The target is a RidA family protein from Actinomycetes. Its site consists mostly of loops, with a little helix and strand, and the binder facing it is an antibody Fv.

Target sequence: MTLPFSTYRRAGNLVFLSGDVGFDKNGELVAGGLAAETTQTLANIDTKLQDLGLGLADVVSLTCYVTDITDKATMDGAYLEAFQGLPLPTRTTIEVSALPAGLSLEITAVAFDTGR

Starting design: VH: EVQLVESGGGLVQPGRSLRLSCAASGFTFSSNLMHWVRQAPGKGLEWVSGINNGGNKTDYADSVKGRFTISRDNAKNSLYLQMNSLRAEDTALYYCAKLAIYTEWVILTEDYWGQGTLVTVSS VL: DIQMTQSPSSLSASVGDRVTITCRASQSIGDSLNWFQHKPGKAPKLLIYGASNLQSGVPSRFSGSGSGTDFTLTISSLQPEDFATYYCQQDGWTIIYTFGQGTKLEIK

A model of the two together, with the target as the first chain:
């Protein structure tokens, strides 16, 4: 399938990733609600970065889109676990009215490539 | 062998309630959106309600909003439709369905339908 | 809510005919449109997904086209088993999955 957008774009040392969501590599939406979606979404971002020789430690900015802001503490728990031992990026969290496929979370990321 | 088996249909008077159940097997129920779709006698298919994999997002056709409630129990692989304040126009064969998903992230082309459970709302 | 309007509501055709059924969405849905075949007493059967992709096991005489708001299902040479009701269906952007009203295809 041809997507109408790039998976990533480089601008100098910055790497802009398209949004990612809680589908696993087999195309299944992870069970376990917002916590599981957060873990899987960050794992997918990390995987995309690893293909570029980078990782979550290189993420400098995230925007998190949630469908239920009252559940933010659940996202925060899984988020902090994924970044344990890593520098924390800047982060904005915003409630949206809906995401495709009934998803609870989408995250966009910008990474910085210090070792080109 | 995927199976979706609806139950709980029957003959009821207007204004009464029914609860439909759907037992799922043969696929990972807790990873899938689920839907109720109905067909009134002599009419086309009408989507009634949908629910996401975790059960925390639901939506309804305007014709049933406020009267019907979709829910799921992932531990029991079961989908439910609570139908309150039933009207004659709710008379239909009600299907439990897992419908295909085509998105920018994932394409799941397998759809599964039950055989339907008949609800008749009549005096 | 997105509304799906099919045309025609019914048609009669002969075996061997080329048949075209259209579907219009009330707002753009990209290519998130499926086509279903439904025969009385049977579960609906997916024919086309993502506007133009043929489902496994569906004969190649079926094809889909379109994007945005206007979509077409074509049967290039009608067979006796193709007499059924056909539905377009929007999916994939929310948990709302809207069907068109259906097109009944009858033998002439």
């Amino acid at each position: 399938m041809t997507l109408p957008f790039s998976t990533y774009r480089r601008a100098g040392n910055l790497v802009f990733l398209s949004g990612d969501v809680g589908f696993d590599k087999n195309g299944e939406l992870v069970a376990g609600g917002l916590a599981a979606e957060t873990t899987q979404t960050l794992a997918n971002i990390d995987t995309k970065l690893q293909d570029l020789g980078l990782g979550l430690a290189d993420v400098v900015s995230l925007t998190c889109y949630v469908t239920d802001i009252t559940d933010k503490a659940t996202m925060d728990g899984a988020y902090l676990e994924a970044f344990q031992g890593l520098p924390l990026p800047t982060r904005t969290t915003i409630e949206v009215s809906a995401l495709p496929a009934g998803l609870s979370l989408e995250i966009t990321a910008v990474a910085f490539d210090t070792g080109r | 062998e995927v199976q979706l088996v609806e139950s709980g249909g029957g003959l009821v008077q207007p204004g009464r309630s029914l609860r439909l159940s759907c037992a799922a097997s043969g696929f990972t129920f807790s990873s899938n959106l689920m839907h109720w779709v109905r067909q009134a006698p002599g009419k086309g298919l009408e989507w009634v309600s949908g629910i996401n994999n975790g059960g925390n997002k639901t939506d309804y056709a305007d014709s049933v909003k406020g009267r019907f409630t979709i829910s799921r129990d992932n531990a029991k692989n079961s989908l439910y439709l609570q139908m309150n304040s039933l009207r004659a126009e709710d008379t239909a064969l009600y299907y439990c369905a897992k419908l295909a998903i085509y998105t920018e992230w994932v394409i799941l082309t397998e759809d599964y339908w039950g055989q339907g459970t008949l609800v008749t709302v009549s005096s | 809510d997105i509304q799906m309007t099919q045309s025609p509501s019914s048609l009669s055709a002969s075996v061997g005919d080329r048949v075209t059924i259209t579907c219009r969405a009330s707002q753009s849905i990209g290519d998130s449109l499926n086509w279903f075949q439904h025969k009385p007493g049977k579960a609906p059967k997916l024919l086309i997904y993502g506007a133009s992709n043929l489902q496994s096991g569906v004969p190649s005489r079926f094809s889909g086209s379109g994007s945005g708001t206007d979509f077409t299902l074509t049967i290039s040479s009608l067979q006796p088993e193709d007499f059924a009701t056909y539905y377009c269906q929007q999916d994939g952007w929310t948990i709302i999955y809207t069907f068109g009203q259906g097109t009944k295809l009858e033998i002439k």

Numbering runs sequentially along each chain rather than by an antibody scheme. All structures and outcomes here are computed, and none has been measured.

## Heavy 106 and 108

What happens in CDR-H3 if we change heavy valine 106 to glycine and heavy leucine 108 to asparagine? Predicted binding improves, and this variant becomes the working design. Val106 lay against target Phe23 and Gly27, and Leu108 against Gly27, whereas their replacements only graze the surface. Meanwhile heavy Ile101, Glu104 and Trp105 gain contacts with target Phe23, Leu3 and Asp20, respectively. Shedding bulk may let the rest of the loop settle closer.

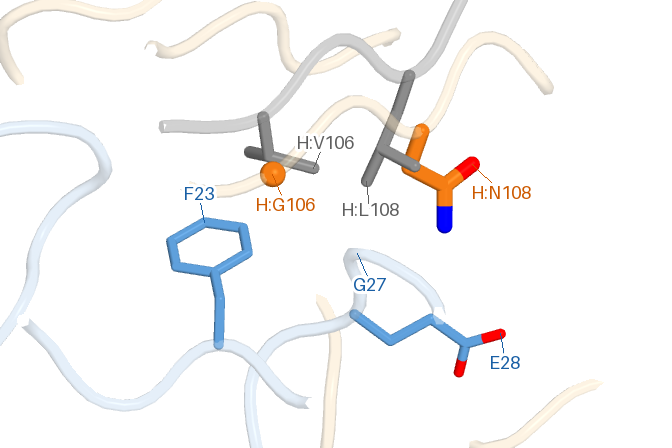
Heavy valine 106 to glycine and leucine 108 to asparagine, with old side chains gray, new ones orange, and target Phe23, Gly27 and Glu28 blue. Here and below, any dashes link polar atoms that lie close in one sampled model; a bond that most other predictions lack is treated as absent in the text.

## Heavy 54 and 101

How about heavy glycine 54 to leucine with heavy isoleucine 101 to leucine? This variant is predicted to bind more tightly, so both mutations stay. Gly54 had no lasting contact, but Leu54 reaches target Gly33 and Ser104, plausibly filling unused space. Leu101 keeps the contact with target Phe23. Hydrogen bonds also appear from heavy Ser31 to the target Ala31 backbone and from heavy Asn53 to target Glu37.

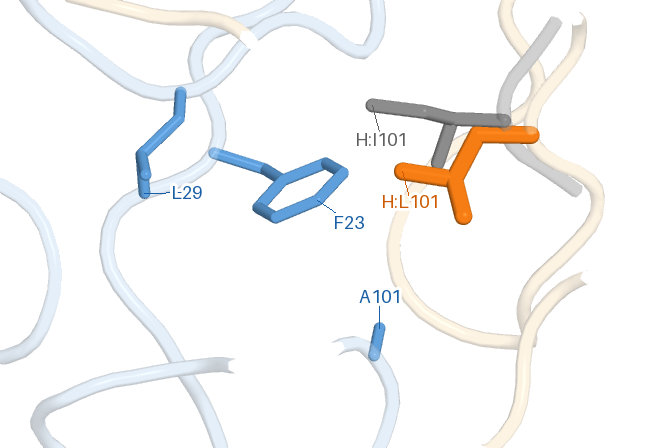
Heavy isoleucine 101 to leucine, near target Phe23, Leu29 and Ala101.

## Heavy 52, 56 and 106

What if the heavy chain takes asparagine 52 to glycine, asparagine 56 to histidine and glycine 106 to phenylalanine? Predicted affinity is far lower, and the working design stands. Asn52 hydrogen-bonded to the target Gly102 backbone, while the other two made only glancing contact. The variant cannot be placed reliably, so a lost bond or crowding by the new ring is only a guess.

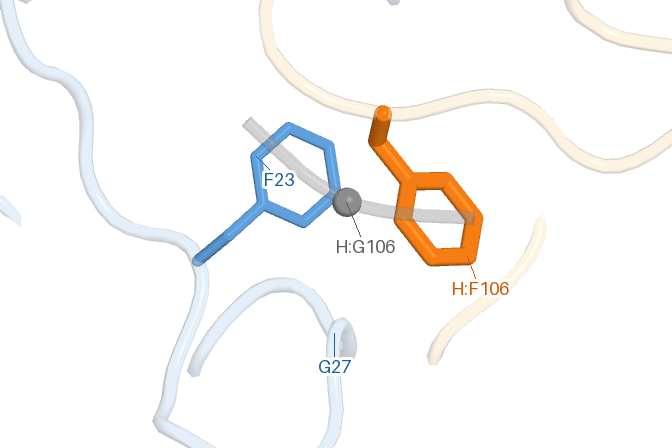
Heavy glycine 106 to phenylalanine, beside target Phe23 and Gly27.

## Heavy 52 and 105

What would you expect from heavy asparagine 52 to tyrosine and heavy tryptophan 105 to valine? The pair is predicted to impair binding severely and is dropped. Trp105 hydrogen-bonded to the target Gly19 backbone and nestled among target Val21, Phe23, Pro100, Leu103 and Glu106. Valine has neither that reach nor the ring NH. No dependable structure emerges, though, and losing Asn52 may matter too.

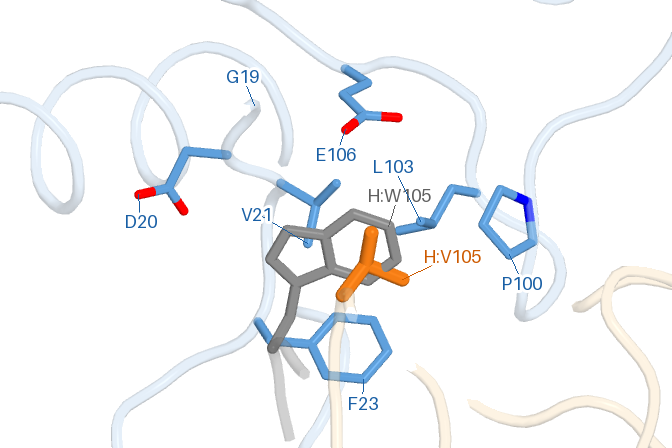
Heavy tryptophan 105 to valine, among target Gly19, Val21, Phe23, Pro100 and Leu103.

## Heavy 53 and 104

Where do heavy asparagine 53 to leucine and heavy glutamate 104 to lysine take us? Predicted binding is greatly reduced, and neither is kept. Asn53 touched target Leu29 and hydrogen-bonded to target Glu37, a bond that leucine's side chain cannot make. Glu104 rested on target Leu3 and Phe5, and lysine reverses its charge. With the new arrangement uncertain, either could be responsible.

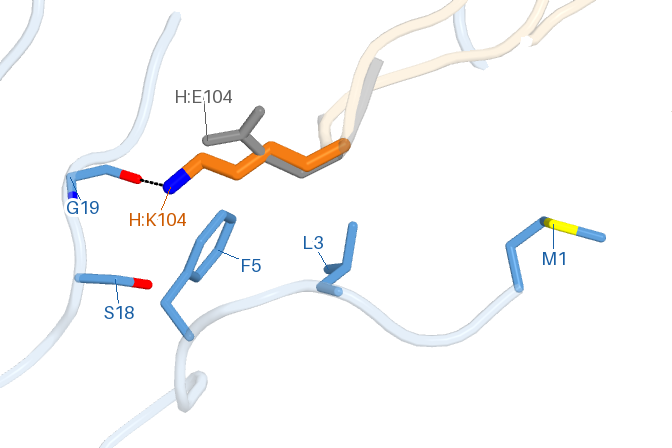
Heavy glutamate 104 to lysine, near target Met1, Leu3 and Phe5.

## Heavy 53 and 57

And heavy asparagine 53 to glutamate, with heavy lysine 57 to arginine? The variant is predicted to bind far more weakly and is set aside. Lys57 hydrogen-bonded to the target Ser97 backbone, and Asn53 to target Glu37. Glutamate would put one acid beside another, which suggests repulsion, but there is no trustworthy complex to check.

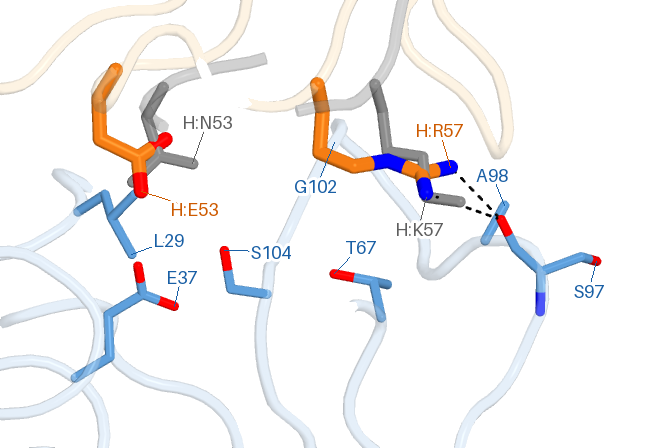
Heavy asparagine 53 to glutamate and lysine 57 to arginine, with target Leu29, Glu37, Thr67 and Ser97.

## Heavy 31 and 105, light 94

What follows from heavy serine 31 to glycine, heavy tryptophan 105 to histidine and light threonine 94 to valine? Predicted affinity falls steeply, and the working design stays. Ser31 bonded to the backbone of target Leu29 and Ala31, while Thr94 only brushed the target. Histidine is aromatic but probably too small to cover Trp105's surface. The new contacts are unresolved, and no mutation can be singled out.

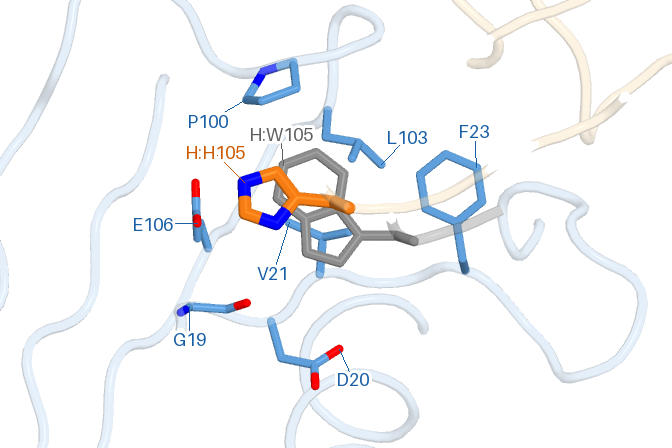
Heavy tryptophan 105 to histidine, among target Gly19, Val21, Phe23, Pro100 and Leu103.

## Heavy 107

What does heavy isoleucine 107 to glycine do alone? It is predicted to improve binding and joins the working design. Ile107 skimmed target Asn26 and Gly27, whereas Gly107 forms a hydrogen bond between its own backbone and that of target Gly27. Removing the branched side chain probably lets the main chains meet. Heavy Leu101 also reaches target Ala101, although heavy Ser31 loses its bond to target Ala31.

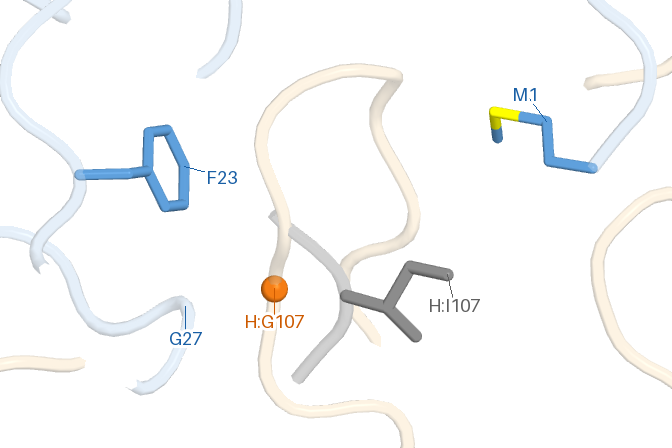
Heavy isoleucine 107 to glycine, with target Met1, Phe23 and Gly27.

## Heavy 33 and 53

How does the design respond to heavy leucine 33 to tyrosine and heavy asparagine 53 to arginine? It is predicted to bind much more weakly, so both are discarded. Leu33 sat against target Ala101 and Asn53 against target Leu29. Both replacements are larger and might crowd these loops, but the variant's placement is too uncertain to tell.

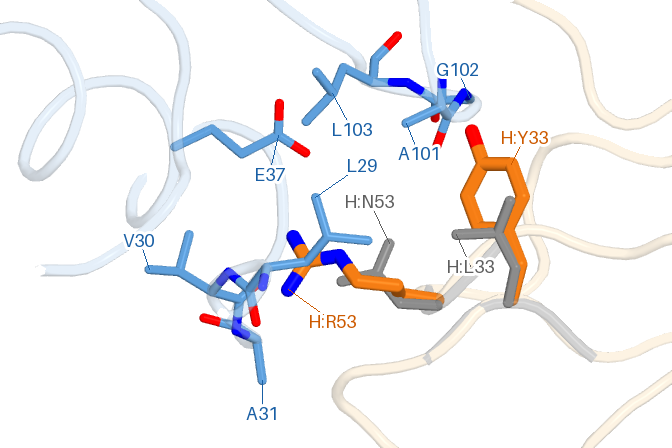
Heavy leucine 33 to tyrosine and asparagine 53 to arginine, overlaid on the earlier design's pose near target Leu29, Glu37 and Ala101.

## Heavy 104 and 106

What of heavy glutamate 104 to glutamine plus heavy glycine 106 to lysine? Predicted binding is reduced, and we keep neither. Gln104 still lies on target Leu3 and Phe5, and Lys106, like glycine, hardly meets target Phe23 and Gly27. Heavy Ser31 even regains its bond to target Ala31, so the contacts do not explain the decline.

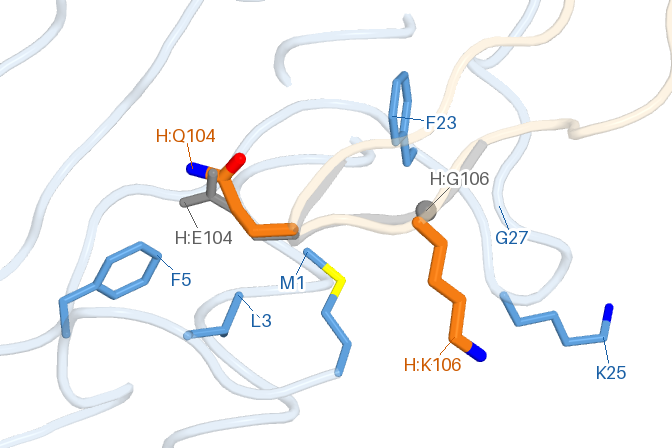
Heavy glutamate 104 to glutamine and glycine 106 to lysine, with target Leu3, Phe5, Phe23 and Gly27.

## Heavy 33 and 57

What if we change heavy leucine 33 to phenylalanine and heavy lysine 57 to valine? Predicted affinity is higher, and both are carried forward. Phe33 extends leucine's contact with target Ala101 to Gly102 and Leu103, while Val57 keeps target Thr67 and adds Gly102. Nonpolar side chains seem to suit this largely nonpolar loop.

The neighbours shift too. Heavy Ser31 and Asn52 gain hydrogen bonds to target Ala31 and Ser104, respectively, and heavy Leu54 reaches target Leu34. Heavy Asn52, heavy Leu101 and light Trp93 give up some packing along target residues 100 to 102.

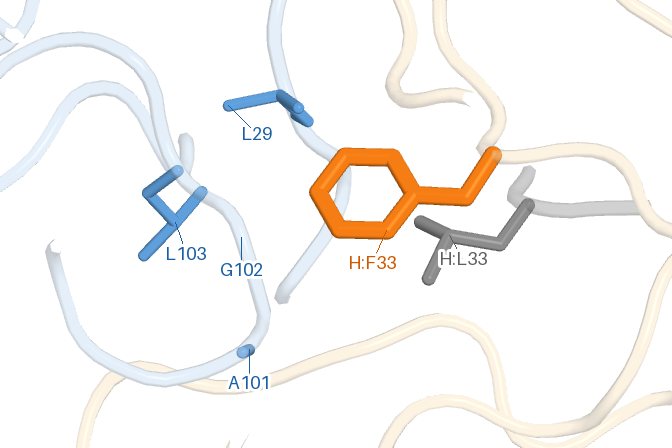
Heavy leucine 33 to phenylalanine, with target Leu29, Ala101, Gly102 and Leu103.

## Heavy 28, 106 and 107

How do threonine 28 to isoleucine, glycine 106 to proline and glycine 107 to aspartate fare in the heavy chain? They are predicted to impair binding greatly and are left behind. Thr28 and Gly106 made only faint contact, but Gly107 held the backbone bond to target Gly27. Replacing both glycines may prevent the turn that bond needs, although no reliable structure shows this.

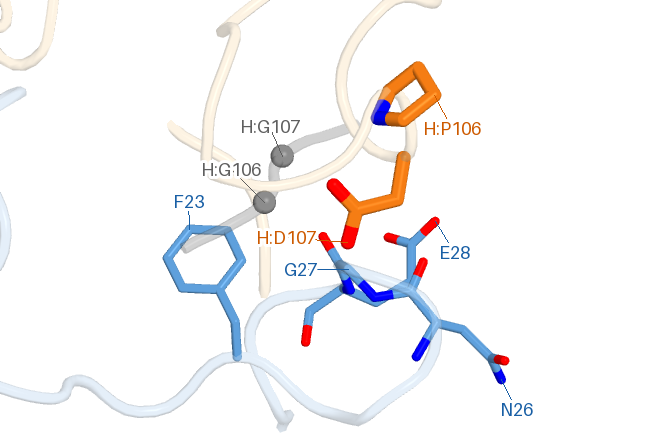
Heavy glycine 106 to proline and glycine 107 to aspartate, overlaid on the earlier design's pose near target Phe23, Gly27 and Glu28.

## Heavy 102 and 106, light 95

What comes of heavy tyrosine 102 to glycine, heavy glycine 106 to leucine and light isoleucine 95 to aspartate? Predicted affinity is much lower, and the working design is retained. The mutations remove a ring that lay on target Met1, add bulk near target Phe23 and Gly27, and put a charge near target Ala101 and Gly102. Any could hurt, and the new contacts cannot be read.

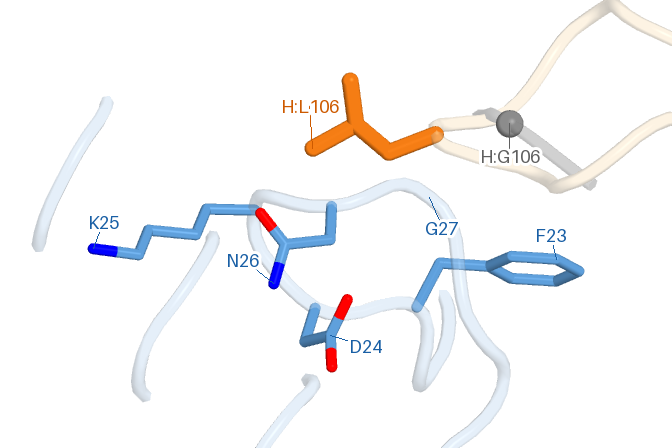
Heavy glycine 106 to leucine, overlaid on the earlier design's pose beside target Phe23 through Gly27.

## Heavy 102 and 104

What is your guess for heavy tyrosine 102 to phenylalanine with heavy glutamate 104 to tyrosine? Predicted binding is essentially unchanged, and the variant is not adopted. Phe102 keeps the contact with target Met1, suggesting that the hydroxyl contributes little. Tyr104 covers target Leu3 and Phe5, as glutamate did.

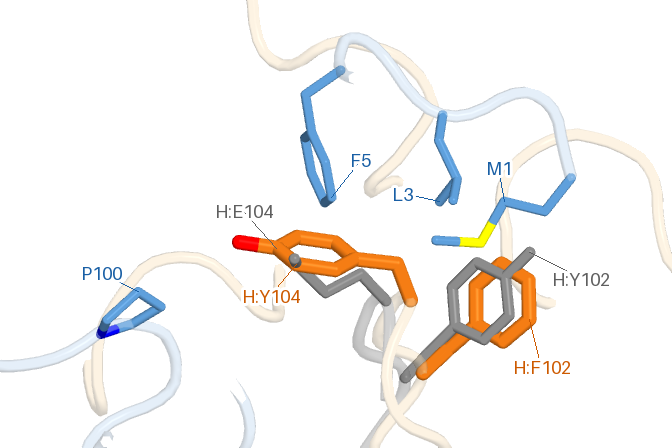
Heavy tyrosine 102 to phenylalanine and glutamate 104 to tyrosine, with target Met1, Leu3 and Phe5.

## Heavy 30 and 104, light 30

What if heavy glutamate 104 to tyrosine comes instead with heavy serine 30 to glutamate and light glycine 30 to tyrosine? This variant is predicted to bind more tightly and becomes the working design. Heavy Glu30 rests on target Ala31, which serine only grazed, and Tyr104 adds target Met1 to Leu3 and Phe5. Light position 30 makes no stable contact before or after. Target Ala101 loses its contact with heavy Phe33 and its backbone bond with light Gly92. Since Tyr104 also appears in the preceding neutral variant, we cannot simply credit it.

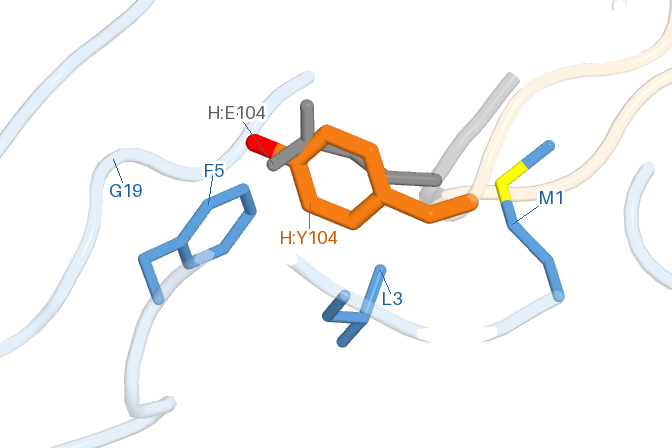
Heavy glutamate 104 to tyrosine, with target Met1, Leu3, Phe5 and Gly19.

## Heavy 31, light 91 and 93

What results from heavy serine 31 to isoleucine, light aspartate 91 to serine and light tryptophan 93 to valine? Predicted binding is improved, and all three stay. Ile31 trades serine's hydrogen bonds to target Leu29 and Ala31 for packing against them, while heavy Asn53 loses touch with Leu29. Val93 keeps the main-chain bond to target Ala101, and light position 91 still has no persistent contact. Burying more nonpolar surface may explain the gain, though Ile31 is not tested alone.

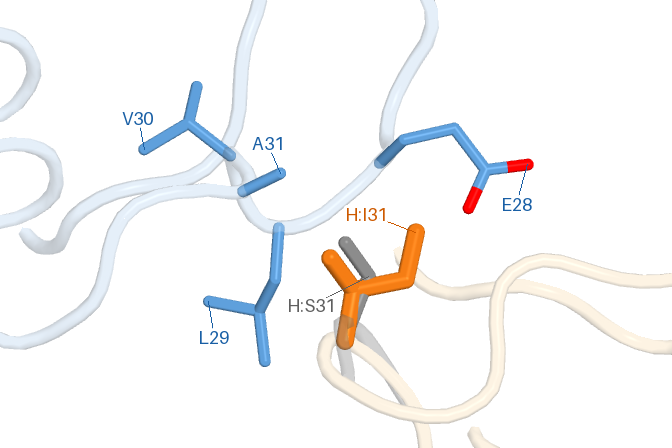
Heavy serine 31 to isoleucine, beside target Glu28, Leu29, Val30 and Ala31.

## Light 31

What does light aspartate 31 to threonine do? Predicted affinity is about the same, so aspartate remains. Either residue only brushes target Met1, which may be why removing the charge matters so little.

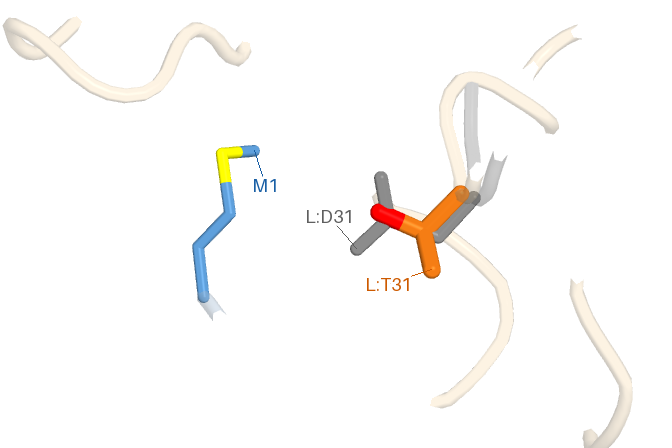
Light aspartate 31 to threonine, near target Met1.

## What the target wants

The best design overall is the working design completed by heavy Ile31, light Ser91 and light Val93. It is predicted to bind far more tightly than the start, with a confidently modelled interface.

Final design: VH: EVQLVESGGGLVQPGRSLRLSCAASGFTFEINFMHWVRQAPGKGLEWVSGINNLGNVTDYADSVKGRFTISRDNAKNSLYLQMNSLRAEDTALYYCAKLALYTYWGGNTEDYWGQGTLVTVSS VL: DIQMTQSPSSLSASVGDRVTITCRASQSIYDSLNWFQHKPGKAPKLLIYGASNLQSGVPSRFSGSGSGTDFTLTISSLQPEDFATYYCQQSGVTIIYTFGQGTKLEIK

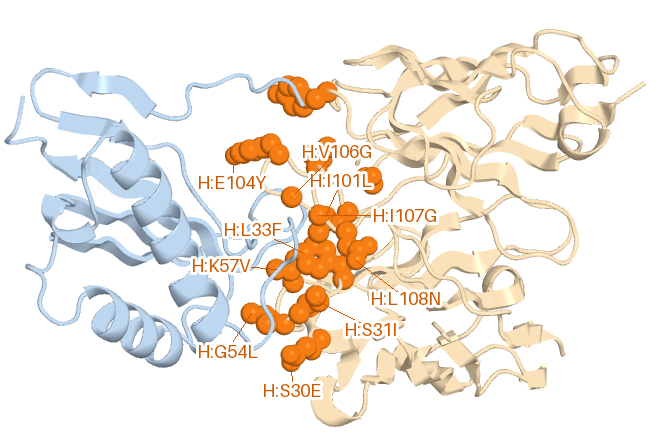
The final complex, with the target pale blue, the binder pale orange and side chains that differ from the start as orange spheres.

The predictions favor an interface carried by the heavy chain. In CDR-H3, they favor Trp105, whose broad ring fits among target Val21, Phe23, Pro100 and Leu103 while the residue bonds to target Gly19. Around it, heavy Leu101 meets target Phe23, and aromatics at heavy 102 and 104 cover the target's nonpolar N-terminus. Glycines at heavy 106 and 107 appear to let the backbone approach target Gly27.

In the other heavy loops, the favored design has nonpolar side chains at 31, 33, 54 and 57, around small hydrogen-bonding ones: Asn52 for target Gly102 and Ser104, Asn53 for target Glu37, and Asn56 for target Thr67 and Ser104. The light chain contributes mainly a backbone bond from position 93, which needs no large side chain.

The predictions argue against replacing heavy Trp105, Asn52 or Asn53, or putting a larger residue back at heavy 106. Every variant that does so has lower predicted affinity, although each carries other mutations, so this advice rests on a recurring pattern rather than on isolated tests.